Interviewer: The target is a colicin immunity protein/pyocin immunity protein from Actinomycetes, possibly a single domain of it.

Target sequence: MGAVQLSRTEAVALVQRIMDADYATEDEADGWLDRLDRALACPSGHVCDLIYWPPERELSADEVVEQAWAYRPIAL

Starting nanobody, numbered sequentially like the target: QVQLQESGGGLVQAGGSLRLSCTASGRTFSPPVMGWFRQAPGKEREFVATVRMRSGRTDYADSVKGRFTISRDNAKNTVYLQMNSLKPEDTAVYYCAAGGFRLGRTEEDYKYWGQGTQVTVSS

Predicted starting complex, target first:
Amino acid sequence: MGAVQLSRTEAVALVQRIMDADYATEDEADGWLDRLDRALACPSGHVCDLIYWPPERELSADEVVEQAWAYRPIAL
Amino acid sequence: QVQLQESGGGLVQAGGSLRLSCTASGRTFSPPVMGWFRQAPGKEREFVATVRMRSGRTDYADSVKGRFTISRDNAKNTVYLQMNSLKPEDTAVYYCAAGGFRLGRTEEDYKYWGQGTQVTVSS
């Protein structure tokens, strides 16, 4: 829970930047997705899947973080 | 769920050209990376070409460099493979693939796959 981790608000902002294509390079966005997966205790690629390949409908940035942060113990 | 639909395959004489298309559906955002693989009879599926859908940055297998050109229309979630100077050894089922932001050359880099379209190059 240190300052190195992302807060919920910071995670939502970062997801929104990815959705808005607000990054200089795709490598930068890939790094942000990796950071999000780790901060939200998700398997590698999970946040990317929620953004780009949602199973039902497109999600808002807040919904992406909510589904990734779902009420359960940290799995990894 | 994302679905990929290939088109444009067919029979062509050696030295000829073909243009493949693949459209991703089931979402409003482009997949970050789309690419093409191929599988000839009795061989493992091999990498052909890939593109970052937003920037257009590409990568190619050495065997197709200079002959094949991958391009995209990010607004239509569509990737194209222009195949020129075709050779009989290009005969294969061509598969469209979509993945994350890594511009990868291996099957592991891609999450979703199309059904494939047959390309046959006659001598």

Designer: Every structure and binding outcome here is computed; none is measured.

Interviewer: Could P32W with V33T, both in the binder's CDR1, give it a tighter hold on the target?

Designer: No, the predicted hold is looser. These edits swap a rigid proline for bulky tryptophan and a valine for polar threonine. Neither version docks convincingly, so contacts cannot explain the drop. The starting sequence remains the reference, our best design so far.

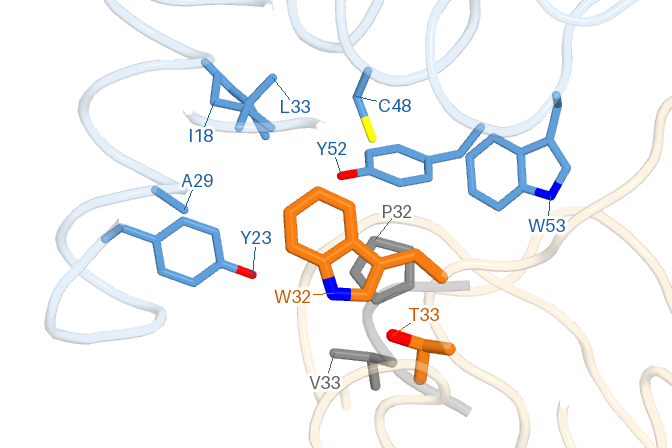
P32W and V33T near target residues including Tyr23, Tyr52 and Trp53, with old side chains gray, new ones orange and the target's residues blue. These views use one predicted model apiece and draw its polar contacts as dashes; only those that persist from model to model count as bonds in the text.

Interviewer: Gain, loss or no change from K111N in CDR3?

Designer: Essentially no predicted change. The edit removes a positive charge, but the binder still has no reliable placement on the target. We keep Lys111.

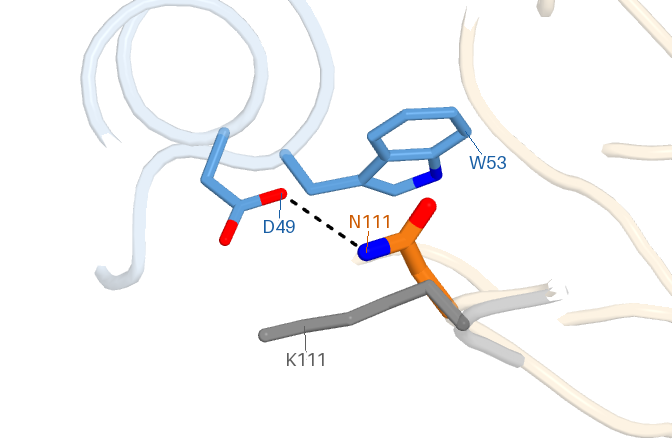
K111N with the target's Asp49 and Trp53.

Interviewer: Does F29D in CDR1, together with G99L in CDR3, reduce how well the binder holds on?

Designer: Yes, the modelled hold is reduced. An aromatic ring becomes an acid, and a flexible glycine gains a side chain. With the docking uncertain before and after, I cannot trace the loss to either edit. Both are dropped.

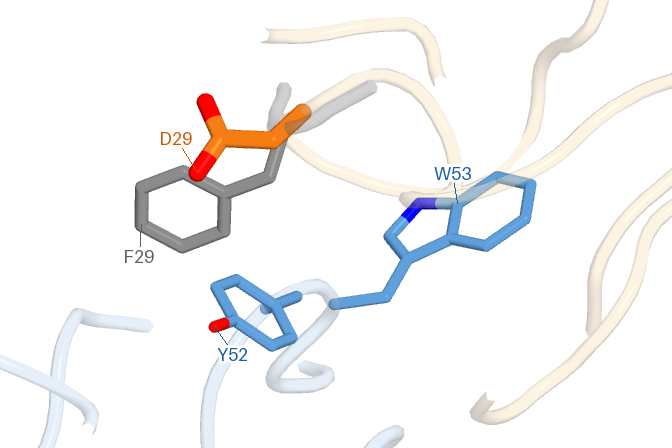
F29D with the target's Tyr52 and Trp53, the old binder laid onto the new pose.

Interviewer: Can you tell me whether R27Q in CDR1 damages the interface?

Designer: No, predicted binding stays about level. Glutamine keeps a long polar side chain without the charge, but there is still no trustworthy interface to inspect. The reference stands.

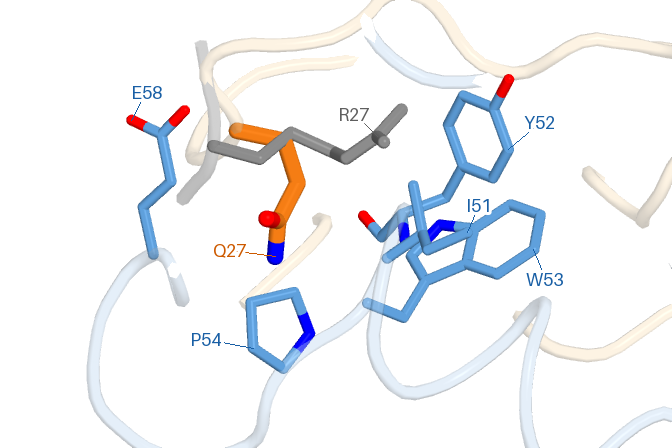
R27Q with target residues including Trp53, Pro54 and Glu58.

Interviewer: Could F29L in CDR1 with Y112R in CDR3 tighten the hold?

Designer: Yes, the predicted hold is far tighter, and the binder now settles into a well-defined position. Its Leu29 nestles against the target's helical Ile51 and Tyr52, while its Arg112 lies against the target's Trp53. Leucine plausibly fits that hydrophobic patch, and arginine can stack on a tryptophan while bringing positive charge to an acidic target. The edits arrive together, so they share the credit. This becomes the reference.

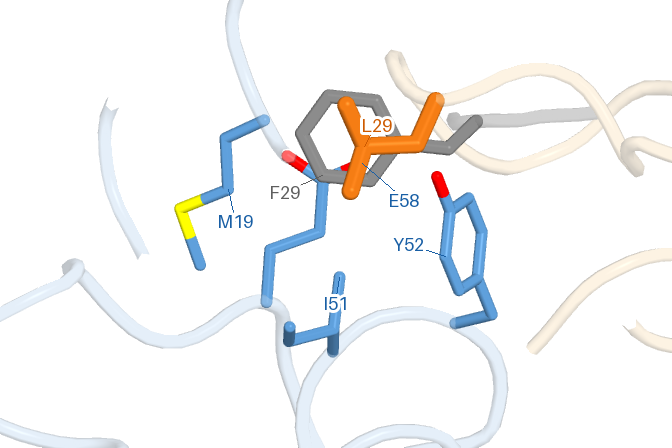
F29L with the target's Met19, Ile51, Tyr52 and Glu58.

Interviewer: Gain, loss or no change from T28P in CDR1 plus S55A in CDR2?

Designer: A large predicted loss, and the docking turns uncertain again. In the reference, the binder's Thr28 hydrogen-bonds to the target's Glu58 through both backbone and side chain, and its Ser55 does likewise with the target's Glu26. The edits remove both hydroxyls, and proline also lacks a backbone NH. Either glutamate may be left poorly satisfied. We keep neither edit.

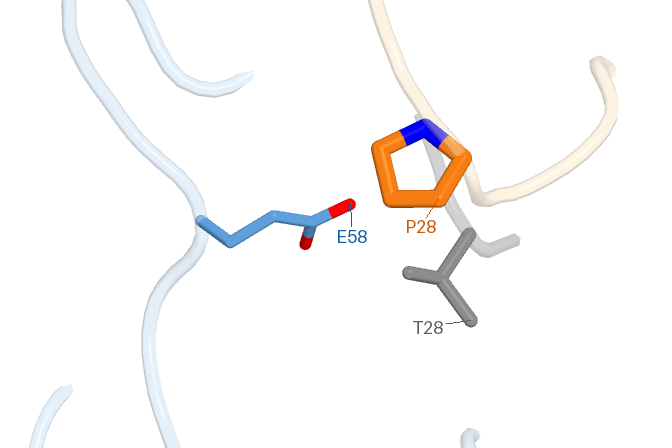
T28P with the target's Glu58.

Interviewer: Does S30T in CDR1 reduce the binder's grip?

Designer: No, the computed grip is about the same. The binder's Ser30 only grazes the target's Tyr52, as does threonine, so the extra methyl group probably has little to press against. Ser30 stays.

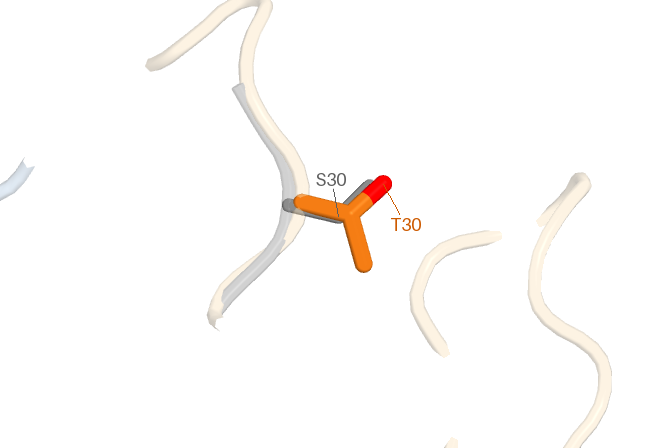
S30T, with no target residue close enough to be drawn.

Interviewer: Would R112F in CDR3 damage the interface?

Designer: Yes, predicted binding suffers. Phenylalanine rests on the target's Trp53 just as arginine does. Elsewhere, the binder's Arg54 gains contact with the target's Ala21, while its Arg27 loses contact with the target's Glu58. That exchange does not clearly explain the result, though the positive charge at 112 may matter on so acidic a target. We keep Arg112.

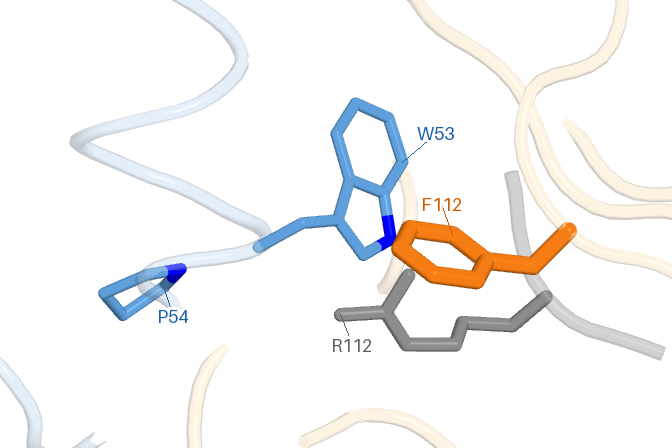
R112F with the target's Trp53 and Pro54.

Interviewer: Could P32W, alone and on the current reference, give a tighter hold?

Designer: No, the modelled hold is much looser, with no dependable docking left. The binder's Pro32 sits against the target's Tyr52. Tryptophan is probably too large there, and losing proline may also let CDR1 change shape. This fits the earlier drop with the same edit. Pro32 stays.

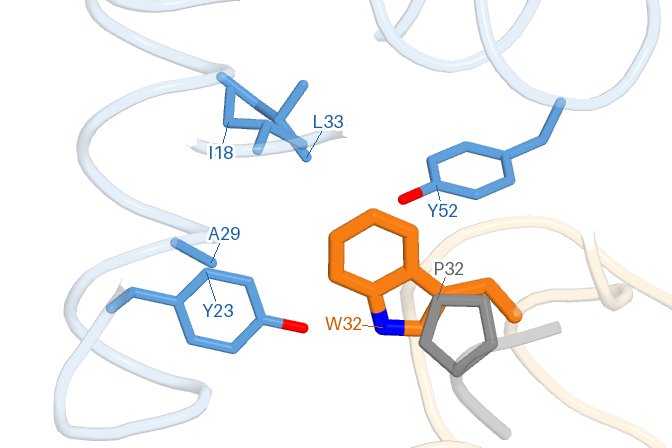
P32W with the target's Ile18, Tyr23, Ala29, Leu33 and Tyr52.

Interviewer: Gain, loss or no change from A98P and F101L, both in CDR3?

Designer: A predicted loss. The binder's Phe101 spreads across the target's Tyr23, Glu26, Ala29, Asp30, Leu33 and Tyr52, whereas leucine misses Tyr23 and Asp30. The binder's Pro98 presses on the target's Trp53, which alanine only brushes, but its Val2 and Pro31 lose that tryptophan. A new backbone hydrogen bond from the binder's Met53 to the target's Glu26 apparently fails to compensate. Either edit could be responsible, and both are discarded.

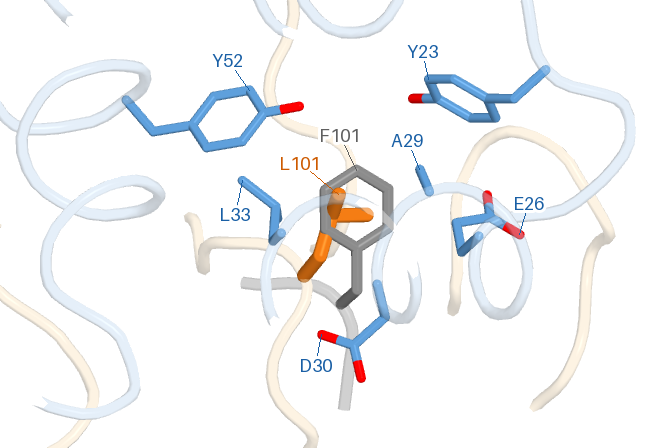
F101L with the target's Tyr23, Glu26, Ala29, Asp30, Leu33 and Tyr52.

Interviewer: Do R52V in CDR2 and K111V in CDR3 reduce how well the binder holds on?

Designer: Yes, the predicted hold falls sharply, and the binder's placement becomes unreliable. In the reference, its Arg52 leans on the target's Glu26 and forms a salt bridge with Asp27. Its Lys111 pairs with the target's Asp49 and lies along Trp53. Short, uncharged valines cannot make those salt bridges, a likely cost, though this design cannot separate the two sites. The reference is unchanged.

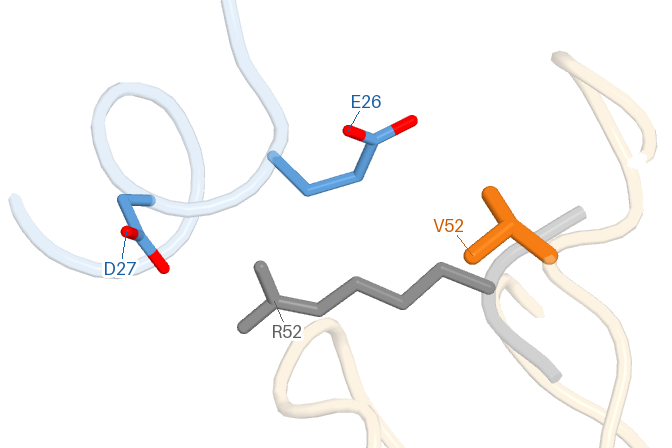
R52V with the target's Glu26 and Asp27.

Interviewer: Does R54K in CDR2 damage the interface?

Designer: No, it is predicted to benefit binding. Like arginine, lysine hydrogen-bonds to the backbone of the target's Ala21 and Tyr23, rests against Tyr23, and reaches Glu26 through its own backbone. The visible difference is elsewhere: the binder's Phe101 now also touches the target's Ile18. Perhaps the compact charged tip suits this target loop and lets the binder seat more closely. This is the new reference.

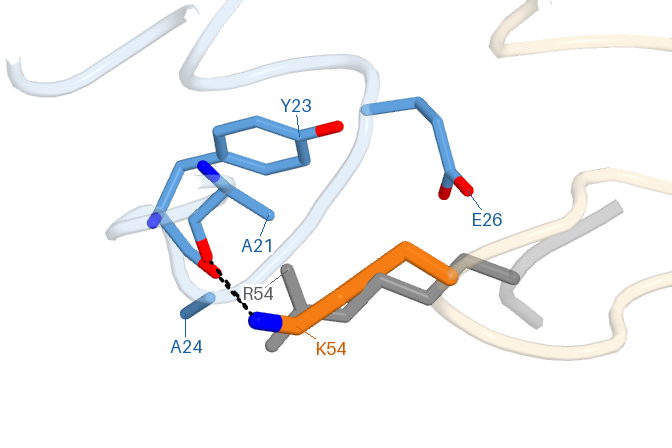
R54K with the target's Ala21, Tyr23, Ala24 and Glu26.

Interviewer: Could K54Q in CDR2 with K111N in CDR3 tighten the hold?

Designer: No, the predicted hold is far looser. The binder's Gln54 hydrogen-bonds to the target's Tyr23 and keeps the backbone link to Glu26, but lacks lysine's bonds to the backbone of Ala21 and Tyr23. Its Asn111 trades the salt bridge with the target's Asp49 for a hydrogen bond to Trp53. Its Phe101 also loses the target's Ile18. Two positive charges go at once, and this design alone cannot say which matters. It is set aside.

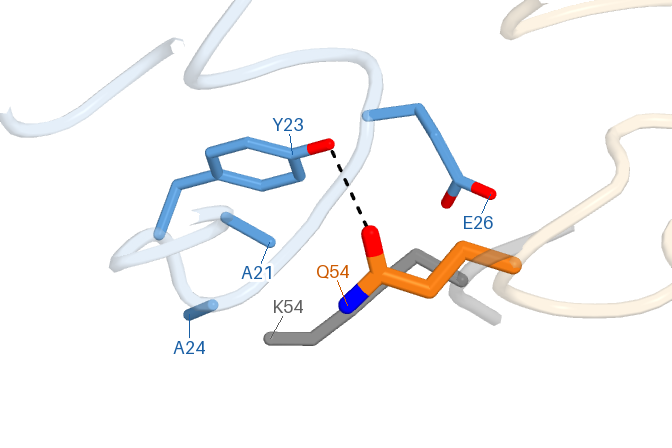
K54Q with the target's Ala21, Tyr23, Ala24 and Glu26.

Interviewer: Gain, loss or no change from K111N by itself on this reference?

Designer: No real predicted change. The binder's Asn111 again gives up the target's Asp49, while touching and hydrogen-bonding to Trp53. That salt bridge therefore looks replaceable, which points to K54Q as the main cause of the previous loss. A positive tip at 54 probably suits the backbone carbonyls of the target loop better than a neutral amide. Lys111 stays.

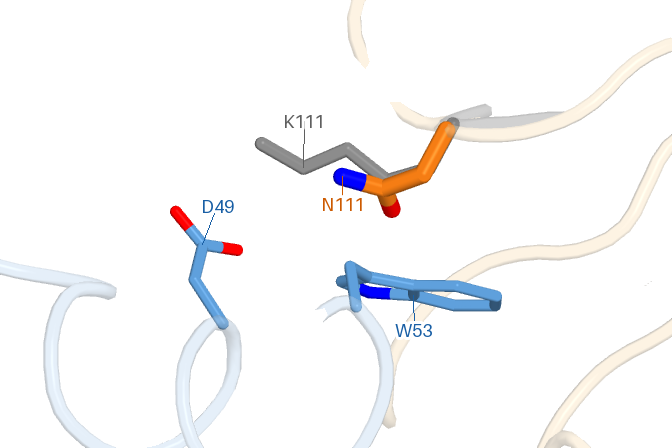
K111N with the target's Asp49 and Trp53.

Interviewer: Do R27Q and P31L, both in CDR1, reduce the binder's hold?

Designer: No, the computed hold becomes firmer. The binder's Gln27 keeps arginine's contact with the target's Glu58 but gives up its packing and hydrogen bond with Pro54. Its Leu31 sits on the target's Trp53, as proline does, and its Arg102 gains packing against the target's Asp30. Leucine may cover the tryptophan better, but the contacts do not settle it. R27Q has been tried alone only in an undocked binder, so neither edit gets sole credit. Both enter the reference.

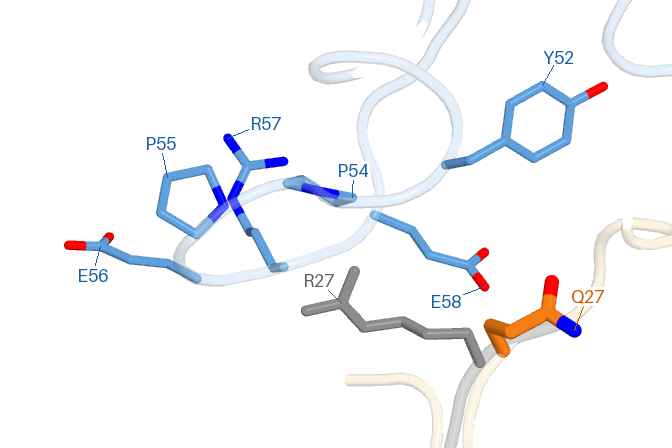
R27Q with target residues including Pro54, Pro55 and Glu58.

Interviewer: Would T28L in CDR1 damage the interface?

Designer: No, binding is expected to stay about the same. The binder's Leu28 loses threonine's side-chain hydrogen bond to the target's Glu58 but keeps the backbone one. The hydroxyl thus seems dispensable. The earlier loss with T28P and S55A more likely reflects proline's backbone, the missing serine hydroxyl, or both. We keep Thr28.

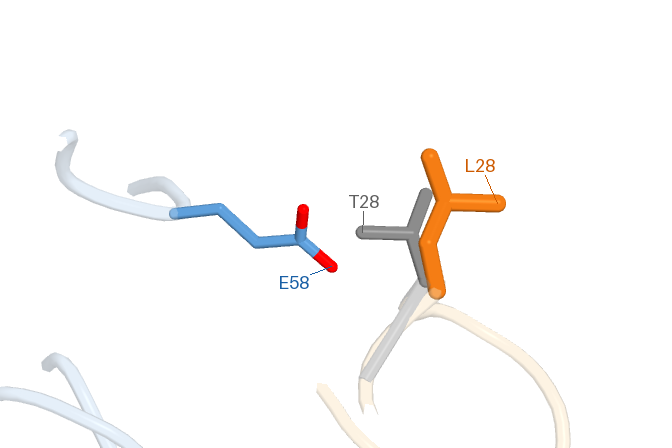
T28L with the target's Glu58.

Interviewer: Could F101L alone, in CDR3, give a tighter hold?

Designer: No, the predicted hold is looser. Leucine keeps the contacts with the target's Tyr23, Glu26, Ala29, Asp30, Leu33 and Tyr52, but falls short of Ile18. The binder's Arg57 gains a salt bridge with the target's Asp27, yet the design still slips. Both designs with Leu101 fare worse, suggesting that the broader aromatic ring fills this site better. Phe101 stays.

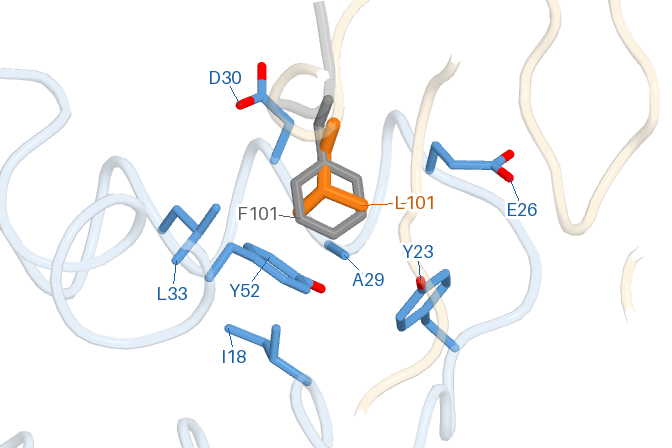
F101L with the target's Ile18, Tyr23, Glu26, Ala29, Asp30, Leu33 and Tyr52.

Interviewer: Which design comes out best overall?

Designer: The one carrying R27Q, F29L, P31L, R54K and Y112R. It is predicted to bind far better than the start, with a confidently modelled interface.

Its sequence is: QVQLQESGGGLVQAGGSLRLSCTASGQTLSLPVMGWFRQAPGKEREFVATVRMKSGRTDYADSVKGRFTISRDNAKNTVYLQMNSLKPEDTAVYYCAAGGFRLGRTEEDYKRWGQGTQVTVSS

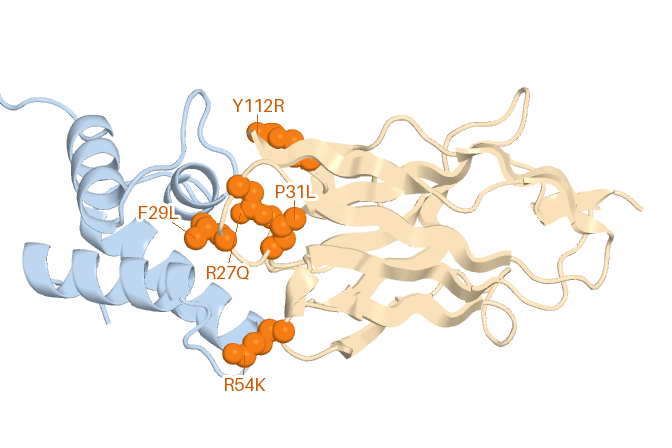
The whole final complex, with the target pale blue, the binder pale orange and side chains that differ from the start as orange spheres.

Interviewer: What does this target want from a binder?

Designer: The predictions favor a hydrophobic center bordered by positive and hydrogen-bonding groups. At the center, the binder's aromatic Phe101 reaches from the target's Ile18 and Tyr23 to Leu33 and Tyr52. Its Leu29 meets the target's Met19, Ile51 and Tyr52, and its compact Pro32 also rests on Tyr52. The target's Trp53 is surrounded by the binder's Val2, Leu31, Lys111 and Arg112, with arginine preferred over phenylalanine at 112.

At the border, they favor a positive side chain at binder position 54, lysine above arginine, for the backbone of the target's Ala21 and Tyr23. The binder's Arg52 and Arg102 pair with the target's Asp27 and Asp30, while its Ser55 and the backbone at 28 hydrogen-bond to the target's Glu26 and Glu58. There is some freedom: threonine at 30, leucine at 28 and asparagine at 111 are each tolerated.

The predictions argue against tryptophan at 32, a smaller side chain at 101 and removing the charge at 54 or 112. They also disfavor T28P with S55A, and R52V with K111V, though those edits are judged only as pairs.